# Nanobody variants against a glycerol-3-phosphate responsive antiterminator

This site on the glycerol-3-phosphate responsive antiterminator from Eubacteriales poses a mixed chemical problem. Its loops and strands place nonpolar side chains beside arginines and exposed backbone groups, so a binder has to cover greasy surface without stranding the polar groups next to it.

Target sequence: MGFLETIMEGTKIGGALRRLEDLEELIGHPKIRTIFLLGGDVNQLPNAIKRIRVAQKNVLAHIDLIEGIGKDKAGIHLLKRMGVQGIVTTKSNLVKLTHDEGLWVVQRVFIVDSESIKTAIRVASDMKPSAVEILPATVPRFVIRDLKKSLGIPVLAGGLLRTEADVREAFEKGIDAVSTSLRHLWQFS

Starting nanobody (VHH) sequence: QVQLQESGGGLVQPGSSLRLSCAASGFDFREYLMHWVRQAPGKGPEWVSSILGSTNITQYATSVKGRFSISRDNPSKTLYLQMNSLRPEDSAVYYCARQPISDLDRYSAEPDYRGQGTQVTVSS

Computed backbone of the complex, before any changes:
Amino acid sequence: MGFLETIMEGTKIGGALRRLEDLEELIGHPKIRTIFLLGGDVNQLPNAIKRIRVAQKNVLAHIDLIEGIGKDKAGIHLLKRMGVQGIVTTKSNLVKLTHDEGLWVVQRVFIVDSESIKTAIRVASDMKPSAVEILPATVPRFVIRDLKKSLGIPVLAGGLLRTEADVREAFEKGIDAVSTSLRHLWQFS
Amino acid sequence: QVQLQESGGGLVQPGSSLRLSCAASGFDFREYLMHWVRQAPGKGPEWVSSILGSTNITQYATSVKGRFSISRDNPSKTLYLQMNSLRPEDSAVYYCARQPISDLDRYSAEPDYRGQGTQVTVSS
């Protein structure tokens, strides 16, 4: 089974947890099956991850954004022991290390010009992550088309989604799933 | 030294057009999401529009969509706002602002620098 079926469980909106005060709302949200941890530190995460998993929801940690954890094999192993299903990272060298731990890995890339598109395709083709996540989610349609044509893996997106119309447009462009920290978008249907 | 210098404001009648410019210097312009933000007297700042990179990724506030157009010229490091069909409620000081692209997904991400502003007054 692929990343979308296993991690997103048929949903297209993931909850981005940027503030710990939002944890209870995400855990209890009827439409959110997947939580992306976009911050925190090594002391805060074990309890947050445990609560997400007890609620039977999937959790991926953005290792680059966690304070007090090494961005290396040991840090990945520690997050696995805390109970994450996967890792989000901009660091392509962590993709293989994450696969070796038996975890899902999302390669995050920023799209600012045509060179960043070419680089994203090259790196993802070489590293073979479980999915790519592009930022911002509001890129032109041709960017999504080029990525999907070249990579053959799910294309996720996040950032700059302000309204339900923005989310609808992202899906119409071919984005497979989005992450957002905006509460009013979690109920998008 | 980071600088953002707005120009092109003025006093105009309702229904008029204005084109604002923002000259940027002292940083790698391509690595920043650029914004227009406005502030009317006695009100808080209001986000107007944003544009990212050479991929022409743009967003607009509902109040200006269809009337305003944001653009940028990366070689000249200049941000623009074309404002058409101006209304009295568009009267404000308009600021250009930058935001590092690395902050697109952060909770407290706000522009890290804004200019001095240019006054737009729409009055009959």

All structures here are computed rather than measured, and every effect on binding is a prediction drawn from them. Numbering runs sequentially along each chain, not by an antibody scheme. Mutations are always in the binder, and each variant is built on and compared with the reference, the best design so far.

1. Taken on its own, G53I in CDR2 is predicted to disfavor binding. The glycine only grazes target V112, and the isoleucine variant cannot be placed reliably on the target. The loop may need the small size or backbone freedom of glycine, which stays.

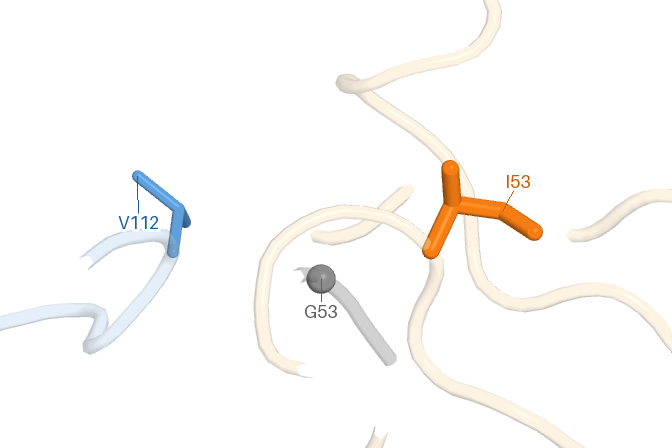
G53I beside target V112, with the old side chain gray, the new one orange and target residues blue, as in all close-ups. Each close-up shows one of several predicted models, with close polar atoms joined by dashes; the text follows the consensus of the predictions, so the two can differ.

2. For I101V in CDR3, the computed verdict is neutral for binding. Both side chains rest against target F110 and V112, suggesting that the smaller branched residue covers this nonpolar patch adequately. The reference keeps I101.

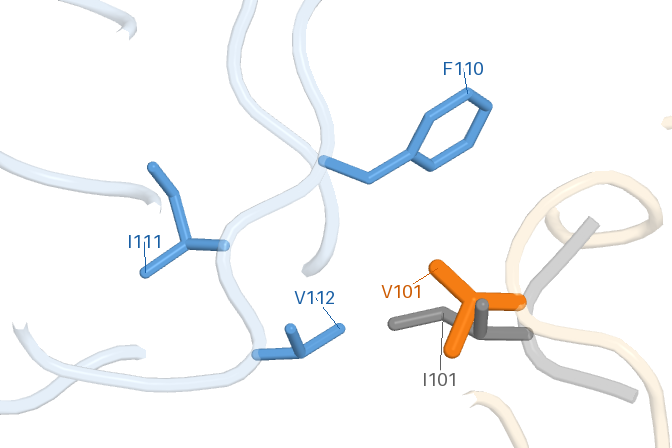
I101V with target F110, I111 and V112.

3. Predicted binding, given Y107D in CDR3, stays level. The tyrosine has no consistent partner, whereas aspartate hydrogen-bonds to target T180 and the backbone of L160, L161 and S181, and lies against L161, T180 and L182. Binder I57 gains contact with target I111, but binder S54 loses its backbone hydrogen bond to V112. That loss and the cost of desolvating a carboxylate may cancel the gains, and Y107 stays.

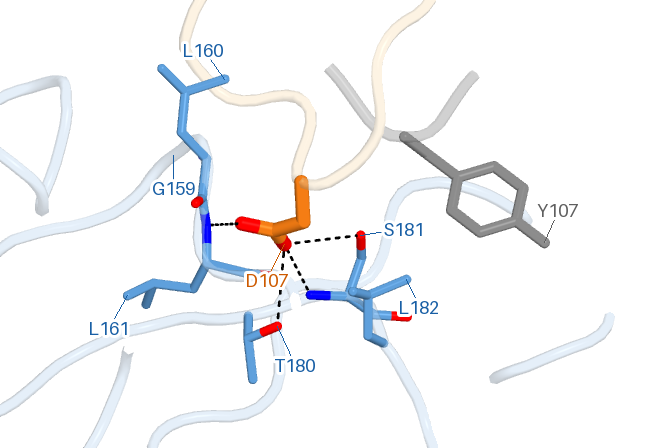
Y107D with target L160, L161, T180 and S181, the old binder laid onto the new pose.

4. On its own, L104F in CDR3 appears to disfavor binding in the model. Leucine nestles against target L135, P136 and L160, while phenylalanine yields no dependable arrangement. This patch probably accommodates a branched aliphatic chain more easily than a rigid ring, and L104 is retained.

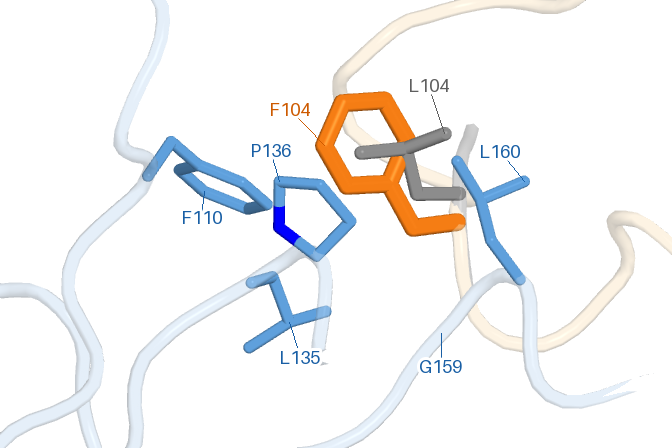
L104F with target F110, L135, P136 and L160.

5. The predicted verdict on L33N in CDR1 is strongly destabilizing for binding. Leucine merely brushes target L160, and the variant's placement is uncertain. So light a contact does not explain so large a loss, though leucine may also support the binder's own loops. L33 stays.

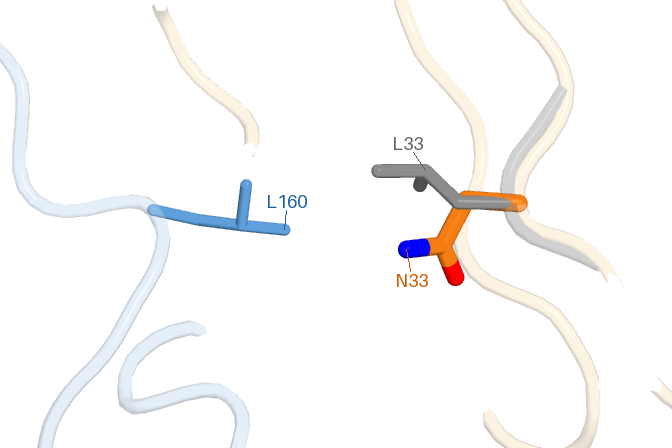
L33N near target L160, the variant laid onto the earlier design's pose.

6. With Y107W, modeled binding drops. The tyrosine has no stable target contact to lose, and the tryptophan variant has no trustworthy pose to inspect. Since aspartate is tolerated here, the bulk of the indole is a plausible cause. The reference is unchanged.

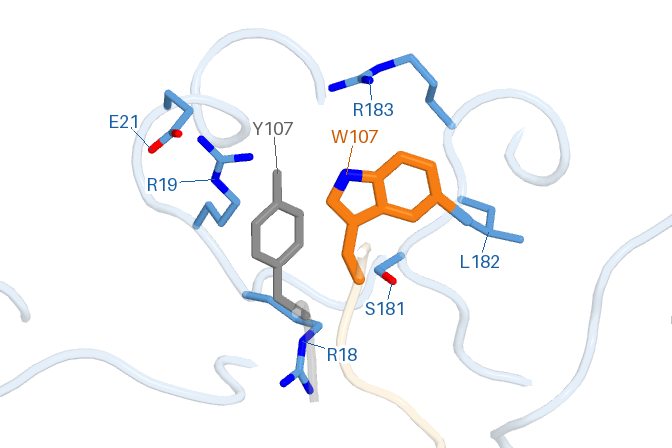
Y107W with target R18, R19, S181 and L182.

7. Taken alone, N56S in CDR2 is expected to disfavor binding. Asparagine makes no lasting contact with the target, and the serine variant's position is unresolved. The contacts offer no explanation, although asparagine could help shape the loop. N56 is kept.

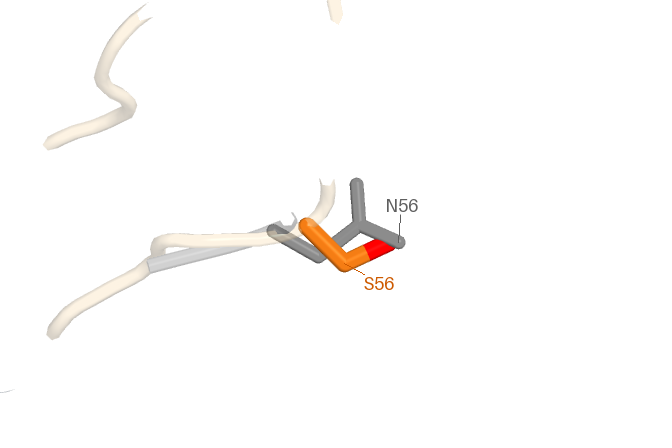
N56S, with no target residue close enough to be drawn.

8. For T55I in CDR2, the computed verdict is strongly stabilizing for binding. Threonine touches only target D113, while isoleucine reaches both D113 and V112, and binder I101 gives up its own contact with V112. Replacing a hydroxyl with a larger hydrocarbon group probably buries this target loop better while preserving beta branching. This variant becomes the reference.

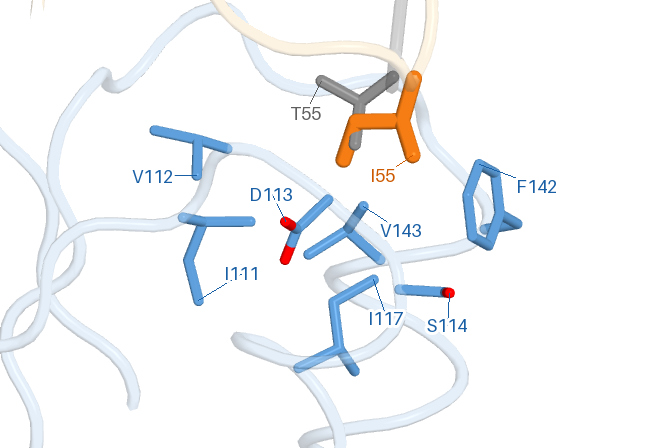
T55I with target V112, D113, I117 and F142.

9. Predicted binding, given I55A, drops sharply. Isoleucine covers target V112 and D113, whereas alanine leaves the complex without a well-defined pose. Both alanine and threonine fall far short of isoleucine, which suggests that this position needs substantial nonpolar bulk. I55 is carried forward.

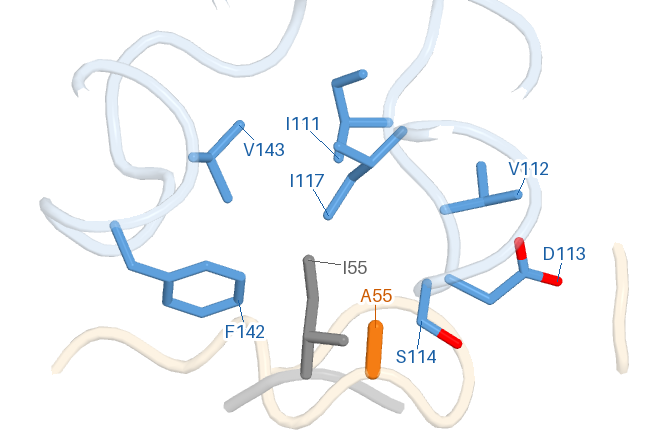
I55A with target V112, D113, I117 and F142.

10. By itself, Q59D in CDR2 appears binding-neutral in the model. Glutamine hydrogen-bonds to target R162 and the backbone of L160. Aspartate replaces these bonds with a salt bridge to R162, and binder L33 loses touch with L160. The charge pair seems only to repay what is lost, and Q59 stays.

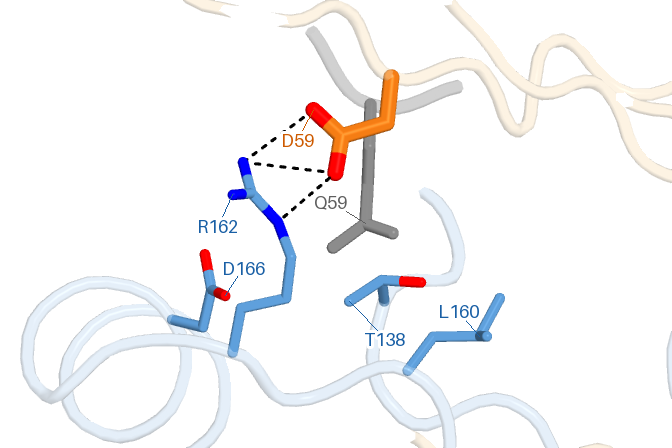
Q59D with target L160, R162 and D166.

11. The verdict on Q59Y is a large predicted destabilization of binding. The amide that bonds to target L160 and R162 is gone, and no credible pose emerges. Given that aspartate is tolerated, the position probably needs a compact polar partner for the arginine and has little room for a ring. Q59 is retained.

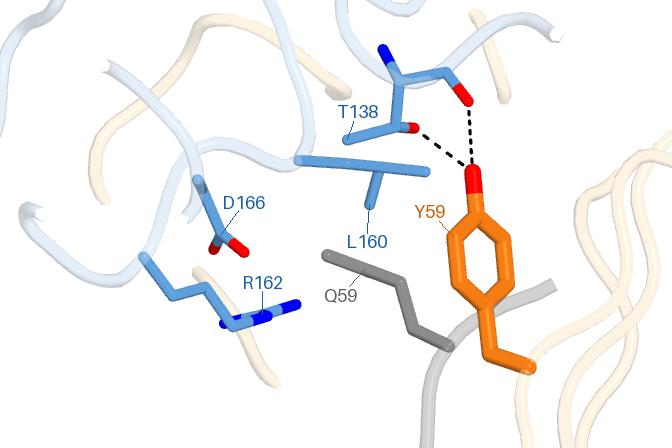
Q59Y with target L160, R162 and D166.

12. With L52F in CDR2, computed binding falls steeply. Phenylalanine meets target V112 and P136 just as leucine does, and binder Y107 gains contact with target R19. These contacts do not account for the loss, but the ring may fit poorly between the same neighbors. L52 stays.

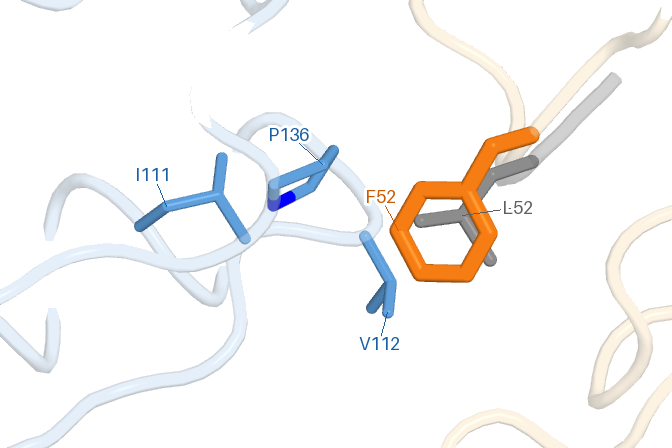
L52F with target I111, V112 and P136.

13. Taken on its own, I57H in CDR2 is predicted to disfavor binding. Isoleucine lies against target P136 and V139. Histidine keeps both contacts, adds T138, and hydrogen-bonds to that threonine and to the backbone of T138 and V139. The new bonds may not repay the cost of burying a polar ring against nonpolar residues, and I57 is kept.

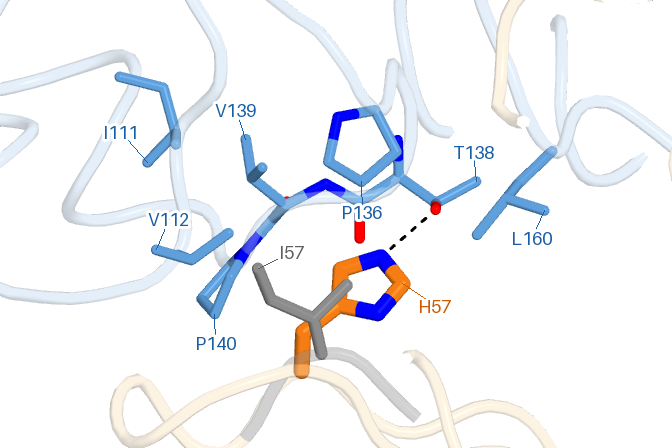
I57H with target P136, T138 and V139.

14. For L52Y, the modeled verdict is strongly destabilizing for binding. Tyrosine retains leucine's contacts with target V112 and P136 and adds I111, but binder Q59 loses its hydrogen bond to target R162. As phenylalanine also fares badly, aromatic shape is a likelier cause than the hydroxyl. The reference keeps L52.

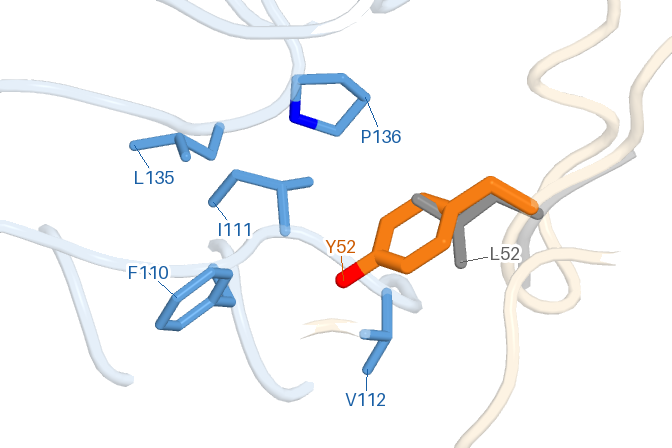
L52Y with target I111, V112 and P136.

15. Predicted binding, given D105G in CDR3, rises. In the reference, aspartate forms salt bridges with target R18 and R108 and touches L135, while glycine offers only a backbone hydrogen bond to R108. Binder Q59, R106 and Y107 gain contacts with target R162, L65 and A16, respectively, and binder L104 loses L135. The carboxylate may cost more in desolvation or loop strain than its salt bridges return. This variant becomes the reference.

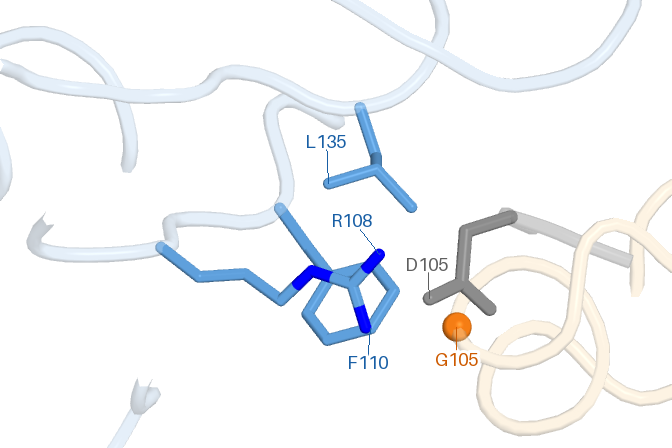
D105G with target R108, F110 and L135, the old binder laid onto the new pose.

16. Considered alone, G105Y is predicted to be binding-neutral. Tyrosine keeps the backbone hydrogen bond to target R108, and both it and binder L104 touch target L135. Binder R106 also gains a hydrogen bond to the backbone of target L65. A large uncharged residue seems to fit, but the added contacts bring no clear benefit, and G105 stays.

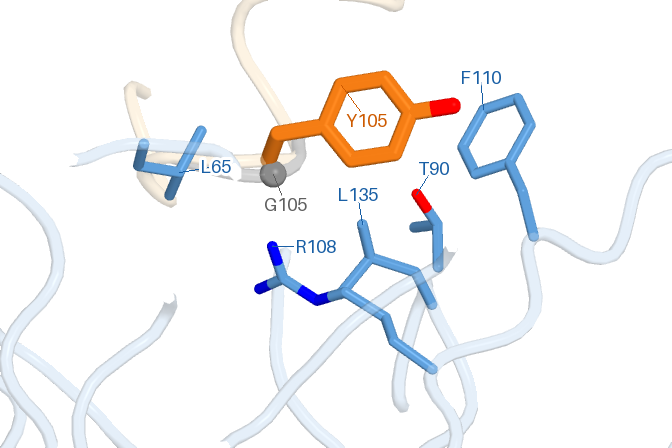
G105Y with target L65, R108, F110 and L135.

17. The computed verdict on G53W is strongly destabilizing for binding. Glycine sits at the very edge of target V112, and tryptophan leaves the binding geometry unsettled. Together with the isoleucine result, this points to a tight space or a backbone shape that excludes bulky residues. G53 is retained.

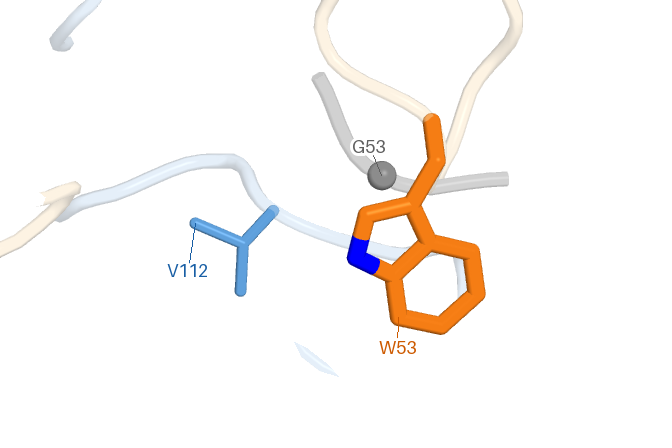
G53W beside target V112.

18. With G105A, predicted binding rises. The backbone hydrogen bond to target R108 persists, binder R106 bonds to the backbone of target L65, and binder Y107 bonds to target S179. Binder I57 and L104 lose contact with target V112 and F110, respectively. A methyl group may steady the loop without the charge of aspartate or the bulk of tyrosine. This variant becomes the reference.

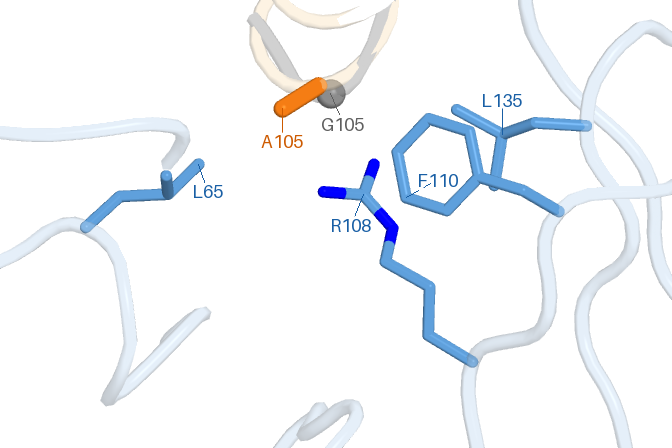
G105A with target L65, R108, F110 and L135.

The best design overall combines T55I and D105A. It is predicted to bind far better than the start, and its modeled interface is well defined.

Final sequence: QVQLQESGGGLVQPGSSLRLSCAASGFDFREYLMHWVRQAPGKGPEWVSSILGSINITQYATSVKGRFSISRDNPSKTLYLQMNSLRPEDSAVYYCARQPISDLARYSAEPDYRGQGTQVTVSS

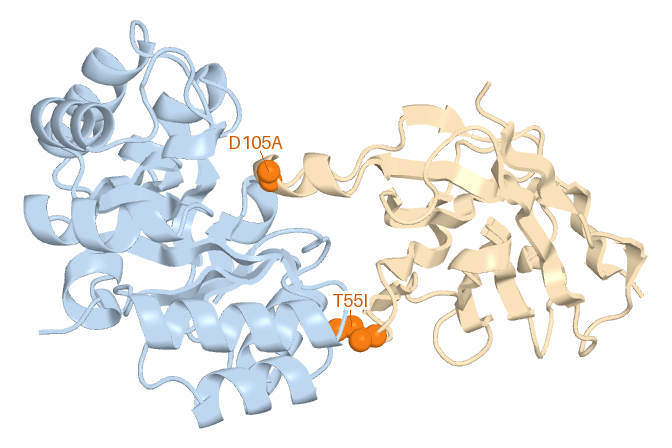
The final complex, with the target pale blue, the binder pale orange and the side chains that differ from the start as orange spheres.

The predictions favor aliphatic side chains across the target's nonpolar loops. In CDR2, I55 covers target V112, D113 and F142 in the final model, L52 meets V112 and P136, and I57 meets P136 and V139, while S54 pairs with the backbone of V112. Binder L33 and L104 flank target L160, and either isoleucine or valine at binder position 101 serves against target F110.

Near the target's arginines, the models favor glutamine or aspartate at binder position 59, facing R162, but an uncharged residue at 105, with alanine the best of those tried, where the binder's backbone engages R108. Framework W47 also rests against target R162, and binder K65 pairs with target E169. Binder Y107 ends up in a broad patch that includes target A16, L38 and L135 and hydrogen-bonds to E133 and S179, so its earlier tolerance of aspartate may no longer hold.

The predictions argue against aromatic residues at binder positions 52, 59 and 104, bulk at 53, alanine or threonine at 55, histidine at 57 and tryptophan at 107. They also favor keeping L33 and N56, although these make little or no contact with the target. At this site, an extra hydrogen bond or salt bridge is not by itself a sign of better predicted binding.